The target is a HAD family hydrolase from a Planctomycetota bacterium.

Target sequence: MGAGYSYPRLVPSVMLPFMQALPAFVAVDWNGTVVSFFGEPAYSGALEVLEGWSQKGILICVVSHAYPSTIQRDVERVGLNAHEIHGVEDKEAALIELRLRQGTGLYLGDHPADYRAALAAELPFYQSCLEGQGAFPGRDGGFNDWRELPDLLGY

Starting binder sequence: MPPRMLQELKEKLVDRLLRRPDAIIPLELIELDEASEAELEDYLRAHGVEVTPDGSVRASAENRRRR

In silico complex, binder last:
């Protein structure tokens, strides 16, 4: 196994860290993460950041405790181009299935149940704190501005 | 509605409406059977959220005054 890395393209004077590989997917909760609640505008920066990740080849997967049709309608309303929509009773099972099928990923949500589901699926988790919530114990990280996420995560 | 969906919906609605006391959310945006809607409305009333005659929900008048 001779090669453990490759040089980044297009940065001749600085070698970019090759250890910051892109995840295969980012899963997002809906209410409290992309929008405050169904029918509300998307949080500032949410659509821009998610679209930017999609353009880099990251699959955008909505995972929500709601019927798929309710989620689909609201996703279309805000204009998000999600690759997958998972309206499920069991978020843990959905996230495990995503990880097994898609590989490395990340989950973003605002509720302790989201964190517990991410733990069960062995996914990194960042808490969305877009309404002034405090950090709940044990989270991997958090954000109160969507636009800070690319720098925090490295993608 | 499956019980874990309904429970999270209840919790998120209370949290959102008490954090944003001026918000009004039409329940028609959420697909609910009659039993789930009744259960949701009962839960909301017990937690400082009122159901308006048109079927929307918002923080109760008491909770709106606290802000």
């Amino acid at each position: 196994m001779g090669a453990g890395y490759s040089y980044p393209r297009l940065v001749p004077s600085v070698m970019l860290p090759f250890m910051q590989a892109l995840p295969a997917f980012v899963a997002v909760d809906w209410n409290g993460t992309v929008v405050s609640f169904f029918g509300e505008p998307a949080y500032s920066g949410a659509l821009e950041v998610l679209e930017g990740w999609s353009q880099k080849g990251i699959l955008i997967c909505v995972v929500s405790h709601a019927y798929p049709s309710t989620i689909q309608r609201d996703v279309e309303r805000v204009g998000l181009n999600a690759h997958e929509i998972h309206g499920v009773e069991d978020k843990e099972a959905a996230l495990i299935e995503l990880r097994l099928r898609q590989g490395t990923g990340l989950y973003l949500g605002d509720h302790p149940a989201d964190y517990r589901a991410a733990l069960a699926a062995e996914l990194p988790f960042y808490q969305s704190c877009l309404e002034g919530q405090g950090a709940f114990p044990g989270r991997d990280g958090g954000f109160n501005d969507w636009r800070e996420l690319p720098d925090l995560l490295g993608y | 509605m499956p019980p874990r969906m309904l429970q999270e919906l209840k919790e998120k609605l209370v949290d959102r409406l008490l954090r944003r006391p001026d918000a009004i959310i039409p329940l028609e945006l959420i697909e609910l059977d009659e039993a789930s809607e009744a259960e949701l409305e009962d839960y909301l009333r017990a937690h400082g959220v009122e159901v308006t005659p048109d079927g929307s929900v918002r923080a109760s008048a008491e909770n709106r005054r606290r802000r």

Every structure and binding effect described here is computed, not measured.

The first mutant carries L13F, and its predicted binding is much weaker than that of the starting design, which remains the baseline. Both side chains reach from the binder's first helix to target F37. Nearby, binder R16 trades its bonds to target D110 and the N31 and S36 backbone for the S36 and E40 side chains, suggesting that the larger ring disturbs this polar network.

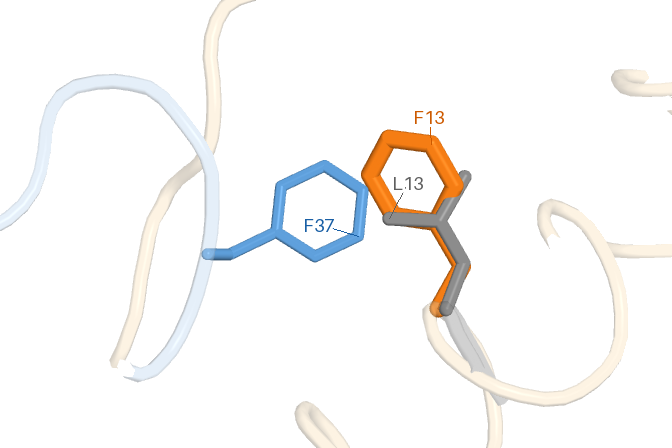
L13F beside target F37, with the old side chain in gray, the new one in orange and target residues in blue. Here and below, any dashes link polar atoms that lie close in one sampled model; the text follows the consensus of the predictions, so the two can differ.

E8R/L29V is predicted to stabilize the complex. In the first helix, binder E8 pairs with target K91 but sits close to the like charges of D29 and D114. Arginine instead forms a salt bridge with target D114 and lies against H65 and H111. In the binder's loop, V29 keeps contact with target F38 but loses a backbone hydrogen bond to R73. Relief of charge repulsion is a plausible explanation, although neither mutation is tested alone. This mutant becomes the baseline.

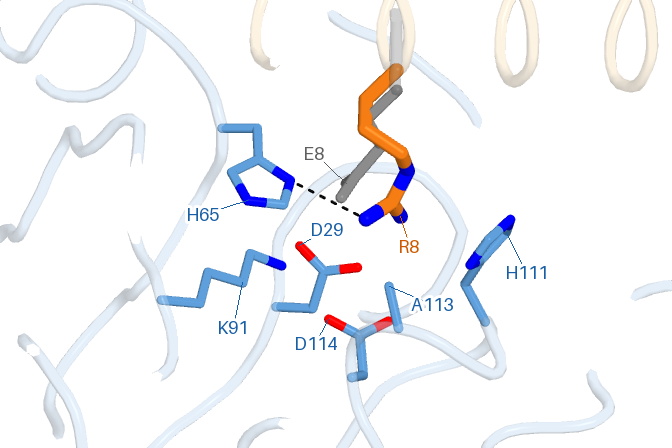
E8R among target D29, H65, K91, H111, A113 and D114.

With H47N, predicted binding is essentially unchanged, and the baseline stays. The position lies in the binder's second helix, where neither side chain makes lasting contact with the target.

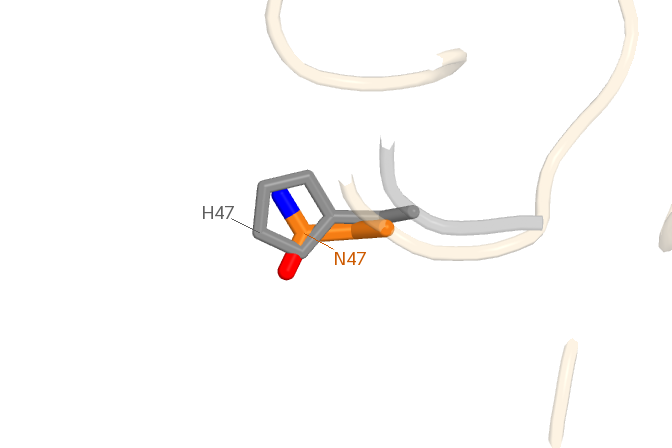
H47N, with no target residue near enough to draw.

L13V weakens predicted binding and is not kept. Valine still meets target F37, but binder R16 switches from target E40 to E131, and binder R19 loses its hydrogen bond to the E131 backbone. The shorter, β-branched side chain may seat the helix less well.

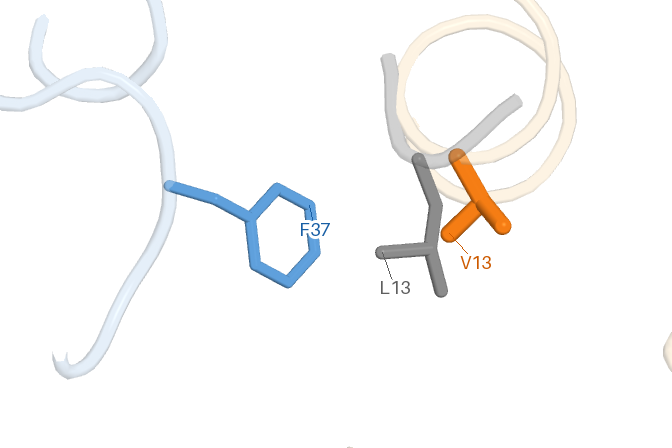
L13V beside target F37.

P2H/I25F is predicted to destabilize the complex severely and is dropped. In the baseline, binder P2 rests against target Y67 and E89, and binder I25, in a loop, against target F37. Larger rings could crowd either site, but the mutant cannot be placed reliably on the target, so the cause is unresolved.

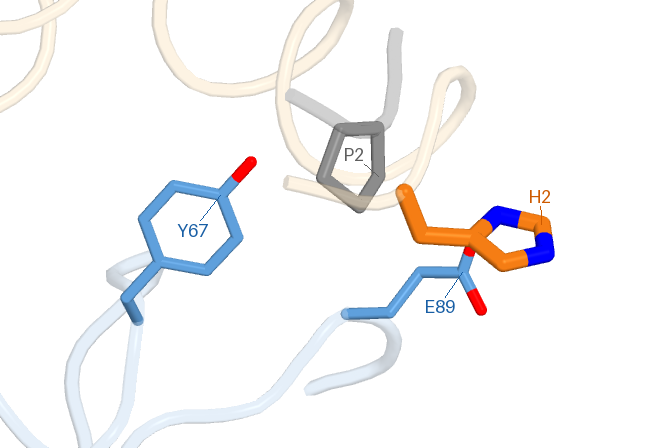
P2H with target Y67 and E89.

For P2K/E11S, predicted binding is weaker, and the baseline holds. Lysine retains the proline's contact with target E89 but not with Y67, while binder position 11 only grazes target H111 as either residue. Losing the fit of proline against the tyrosine ring may matter, though the effects are not separated.

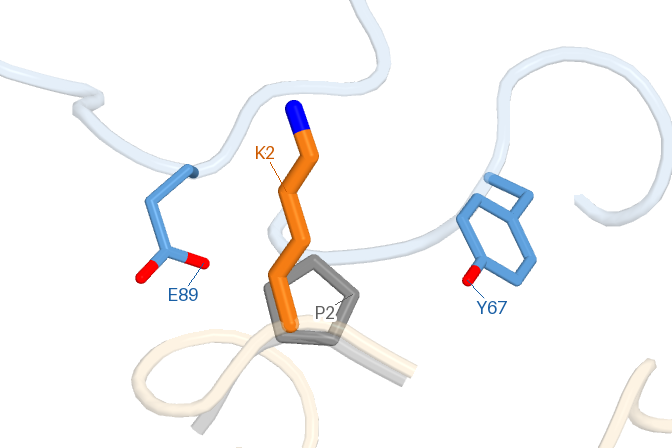
P2K with target Y67 and E89.

E11N/L13A makes predicted binding much weaker and is set aside. Asparagine gives up the marginal contact with target H111, while alanine still reaches target F37, presumably covering less of it. Binder R4 also loses its bonds to target E89 and D90, and binder R19 its bond to target E131. Both ends of the helix appear to loosen, and either mutation could contribute.

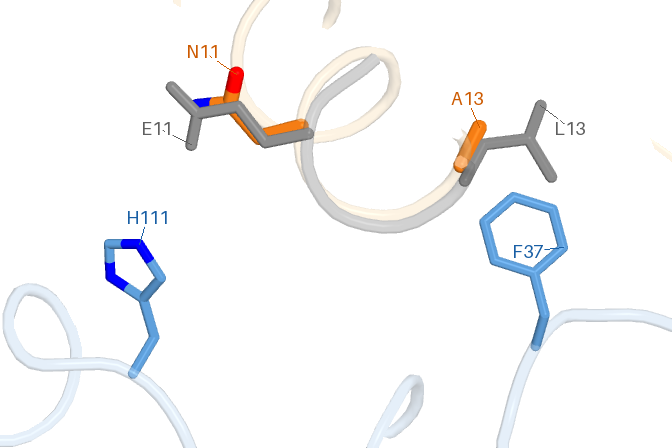
E11N/L13A with target F37 and H111.

R4H is predicted to destabilize the complex greatly, so arginine stays. Near the start of the first helix, binder R4 lies along target E89, makes a backbone hydrogen bond with it and forms a salt bridge with D90. The mutant has no dependable binding geometry, but a shorter, mostly neutral histidine would probably serve this acidic loop poorly.

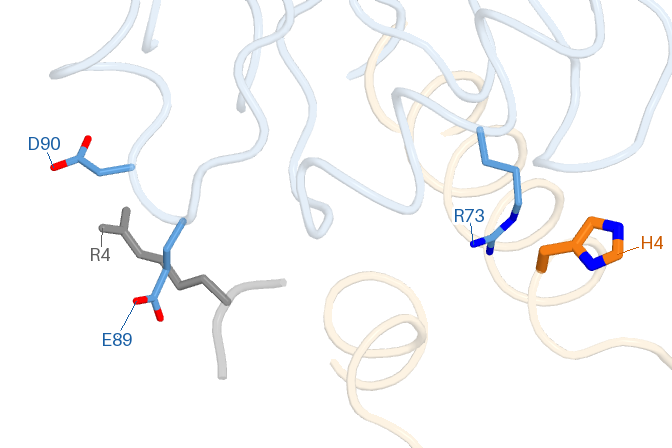
R4H laid onto the earlier design's pose, with target R73, E89 and D90.

R4K/V29T gives weaker predicted binding and is not adopted. Lysine preserves the contacts with target E89 but lacks the salt bridge to D90, so positive charge alone does not reproduce the arginine's interactions. Threonine only brushes target F38, T70 and R73, whereas valine sits against F38. Either the missing ion pair or the poorer hydrophobic contact could be responsible.

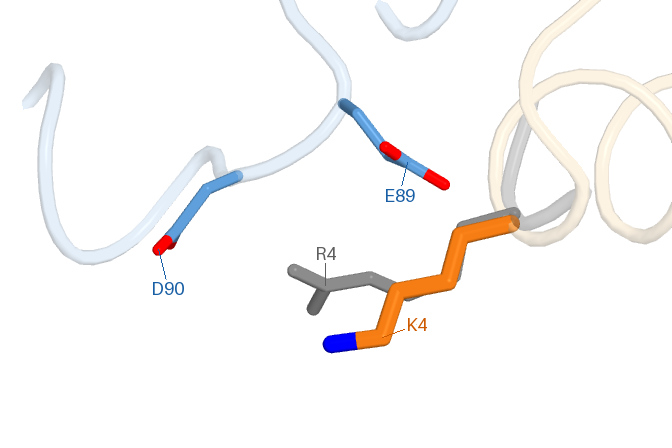
R4K with target E89 and D90.

With E31S, predicted binding is much weaker, and the baseline is unchanged. Binder E31, a loop residue, lies against target Y67 and hydrogen-bonds to S69 and T70. Serine has only a backbone hydrogen bond to target T70, and is probably too short to replace the carboxylate's interactions.

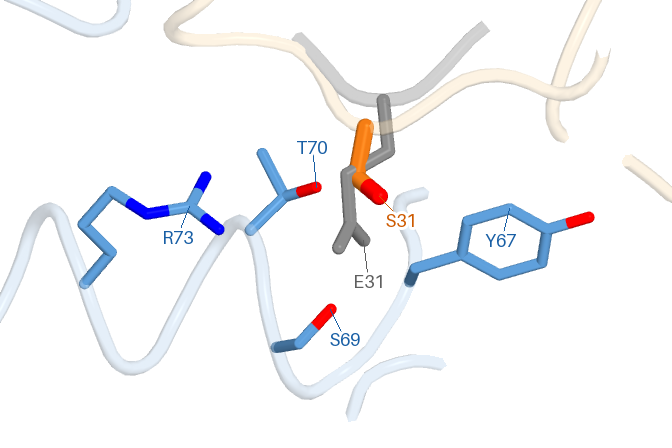
E31S with target Y67, S69, T70 and R73.

E31R is predicted to destabilize the complex sharply and is discarded. Its placement is too uncertain to read contacts from. Arginine cannot accept hydrogen bonds as glutamate does, and would bring positive charge near target R73. Together with the serine result, this suggests that the site needs both reach and an acceptor.

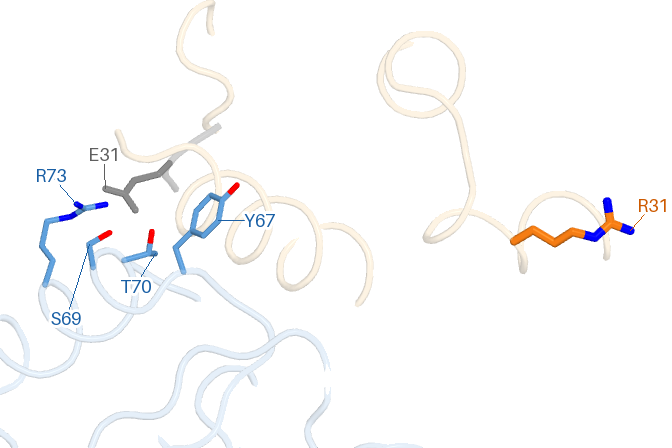
E31R laid onto the earlier design's pose, with target Y67, S69, T70 and R73.

L9I strengthens predicted binding and joins E8R/L29V in the baseline. Leucine at this first-helix position sits against target F37, whereas isoleucine makes only glancing contact with F37 and H65. The contacts do not explain the gain.

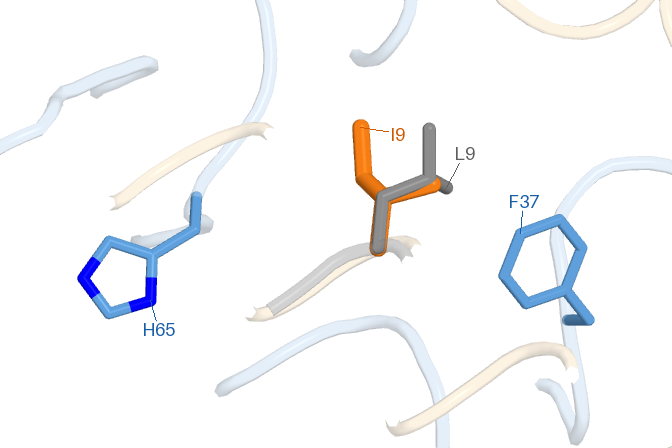
L9I with target F37 and H65.

On this baseline, L13F makes predicted binding much weaker, and leucine is retained. The ring still contacts target F37, but binder K12 loses contact with target H111, while binder E28 and I30 gain contacts with target R73 and F38, respectively. The details differ from the first mutant, yet both suggest that extra bulk here displaces neighboring interactions.

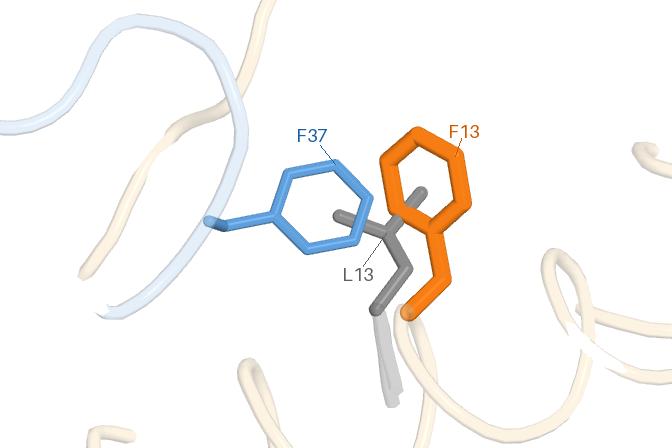
L13F beside target F37.

P3A/R19P is predicted to destabilize the complex substantially and is not carried forward. Binder position 3 loses a faint contact with target E89, and position 19 loses both its hydrogen bond to the target E131 backbone and its contact with Q133. The binder shifts, and its R16 lets go of target S36 and E40. Proline late in the first helix may distort it, although that mutation is not isolated.

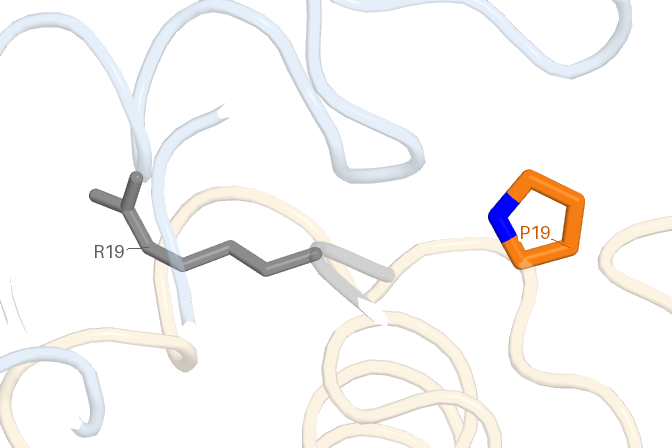
R19P, with the old binder laid onto the new pose and no target residue near enough to draw.

For E11I/L13F, predicted binding is far weaker, leaving the baseline as it is. No trustworthy arrangement of the complex emerges. An isoleucine side chain cannot make the hydrogen bond that binder E11 now forms with target H111, but L13F is very unfavorable by itself, so the pair says little about position 11.

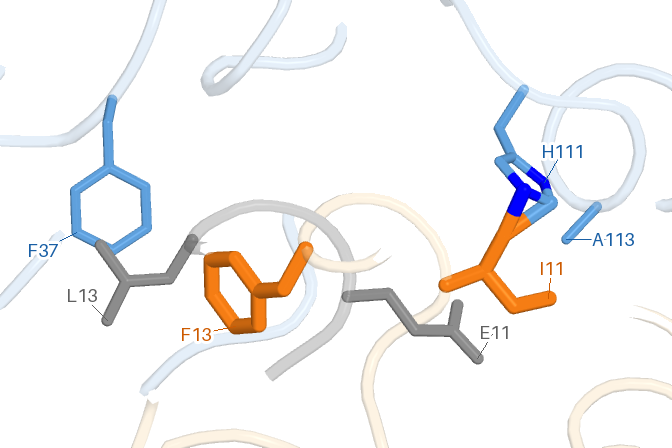
E11I/L13F with target F37, H111 and A113.

M5I/I30Y greatly weakens predicted binding and is dropped. Binder M5 extends from the first helix among target H65, A66, Y67 and V88, while binder I30 meets target F37 from a loop. Branched isoleucine may not fit where flexible methionine does, and tyrosine may crowd F37. Both ideas are tentative, since the mutant's position on the target is uncertain.

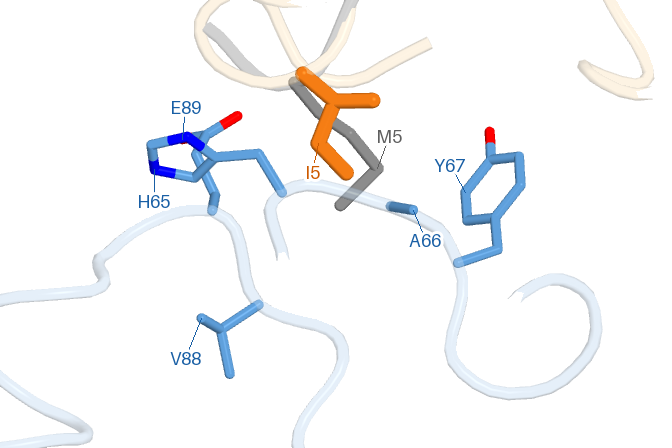
M5I among target H65, A66, Y67, V88 and E89.

M1F is predicted to destabilize the complex markedly, so methionine stays. Either residue at the binder's N-terminus rests on target Y67, and the mutant even adds a backbone hydrogen bond between binder M5 and target E89 and a salt bridge between binder E31 and target R73. These contacts leave the loss unexplained.

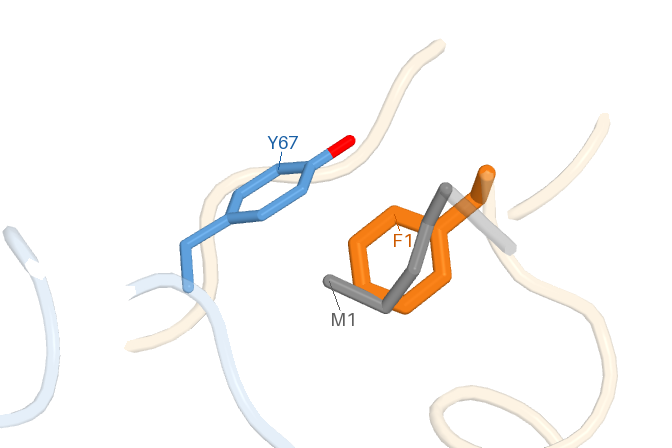
M1F beside target Y67.

With A23R, predicted binding is stronger, and the mutation is kept. Alanine in this binder loop has no persistent target contact, whereas arginine reaches target E131 to form a salt bridge. Binder R16 also moves from the target's S36 and E40 side chains to the backbone of N31 and S36. The added ion pair is a likely source of the gain, perhaps helped by that rearrangement.

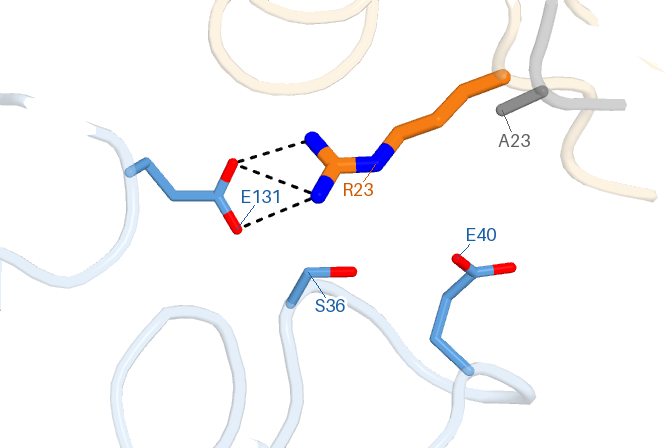
A23R with target S36, E40 and E131.

The best design overall carries E8R/L9I/A23R/L29V. Its predicted binding is much stronger than that of the starting design, and its interface is modelled with confidence.

Final binder sequence: MPPRMLQRIKEKLVDRLLRRPDRIIPLEVIELDEASEAELEDYLRAHGVEVTPDGSVRASAENRRRR

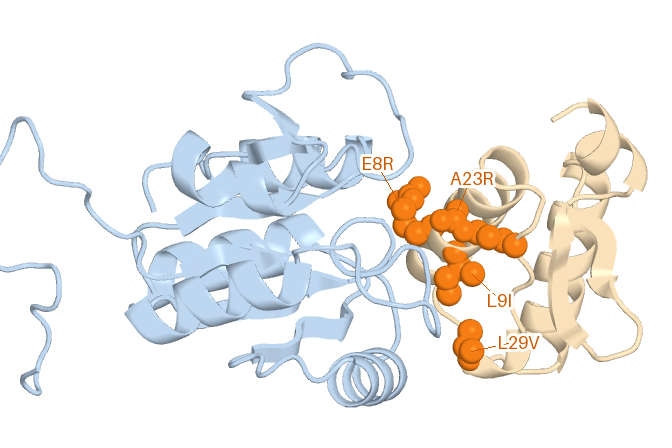
The whole final complex, with the target in pale blue, the binder in pale orange and side chains that differ from the start as orange spheres.

The predictions favor a binder that presents long, positively charged side chains to this target's acidic residues. Binder K12 pairs with target D29 and D110, binder R16 with target D110, and binder R23 with target E131, although positions 12 and 16 are never varied. Arginine is also favored at binder position 4, beside target E89, and appears to suit position 8, against target H65 and H111. Their salt bridges to target D90 and D114 are absent from the final model, so shape may matter there as well as charge. Binder R19 lies against target E131 and Q133. Negative charge has its place too: binder E11 hydrogen-bonds to target H111, and glutamate is strongly preferred at binder position 31, facing target S69 and T70.

Around target F37 and F38, the predictions favor medium-sized aliphatic side chains: the binder's I9, L13, I25, V29 and I30. Position 13 is particularly selective, with leucine outperforming both valine and phenylalanine. The binder's M1, P2 and M5 cover target Y67 and are best retained. The changes to avoid are shortening the binder's R4 or E31, reversing the charge at 31, probably placing proline late in the first helix, and putting aromatic rings at the hydrophobic contacts. Every mutant with such a ring, alone or alongside another mutation, has much weaker predicted binding.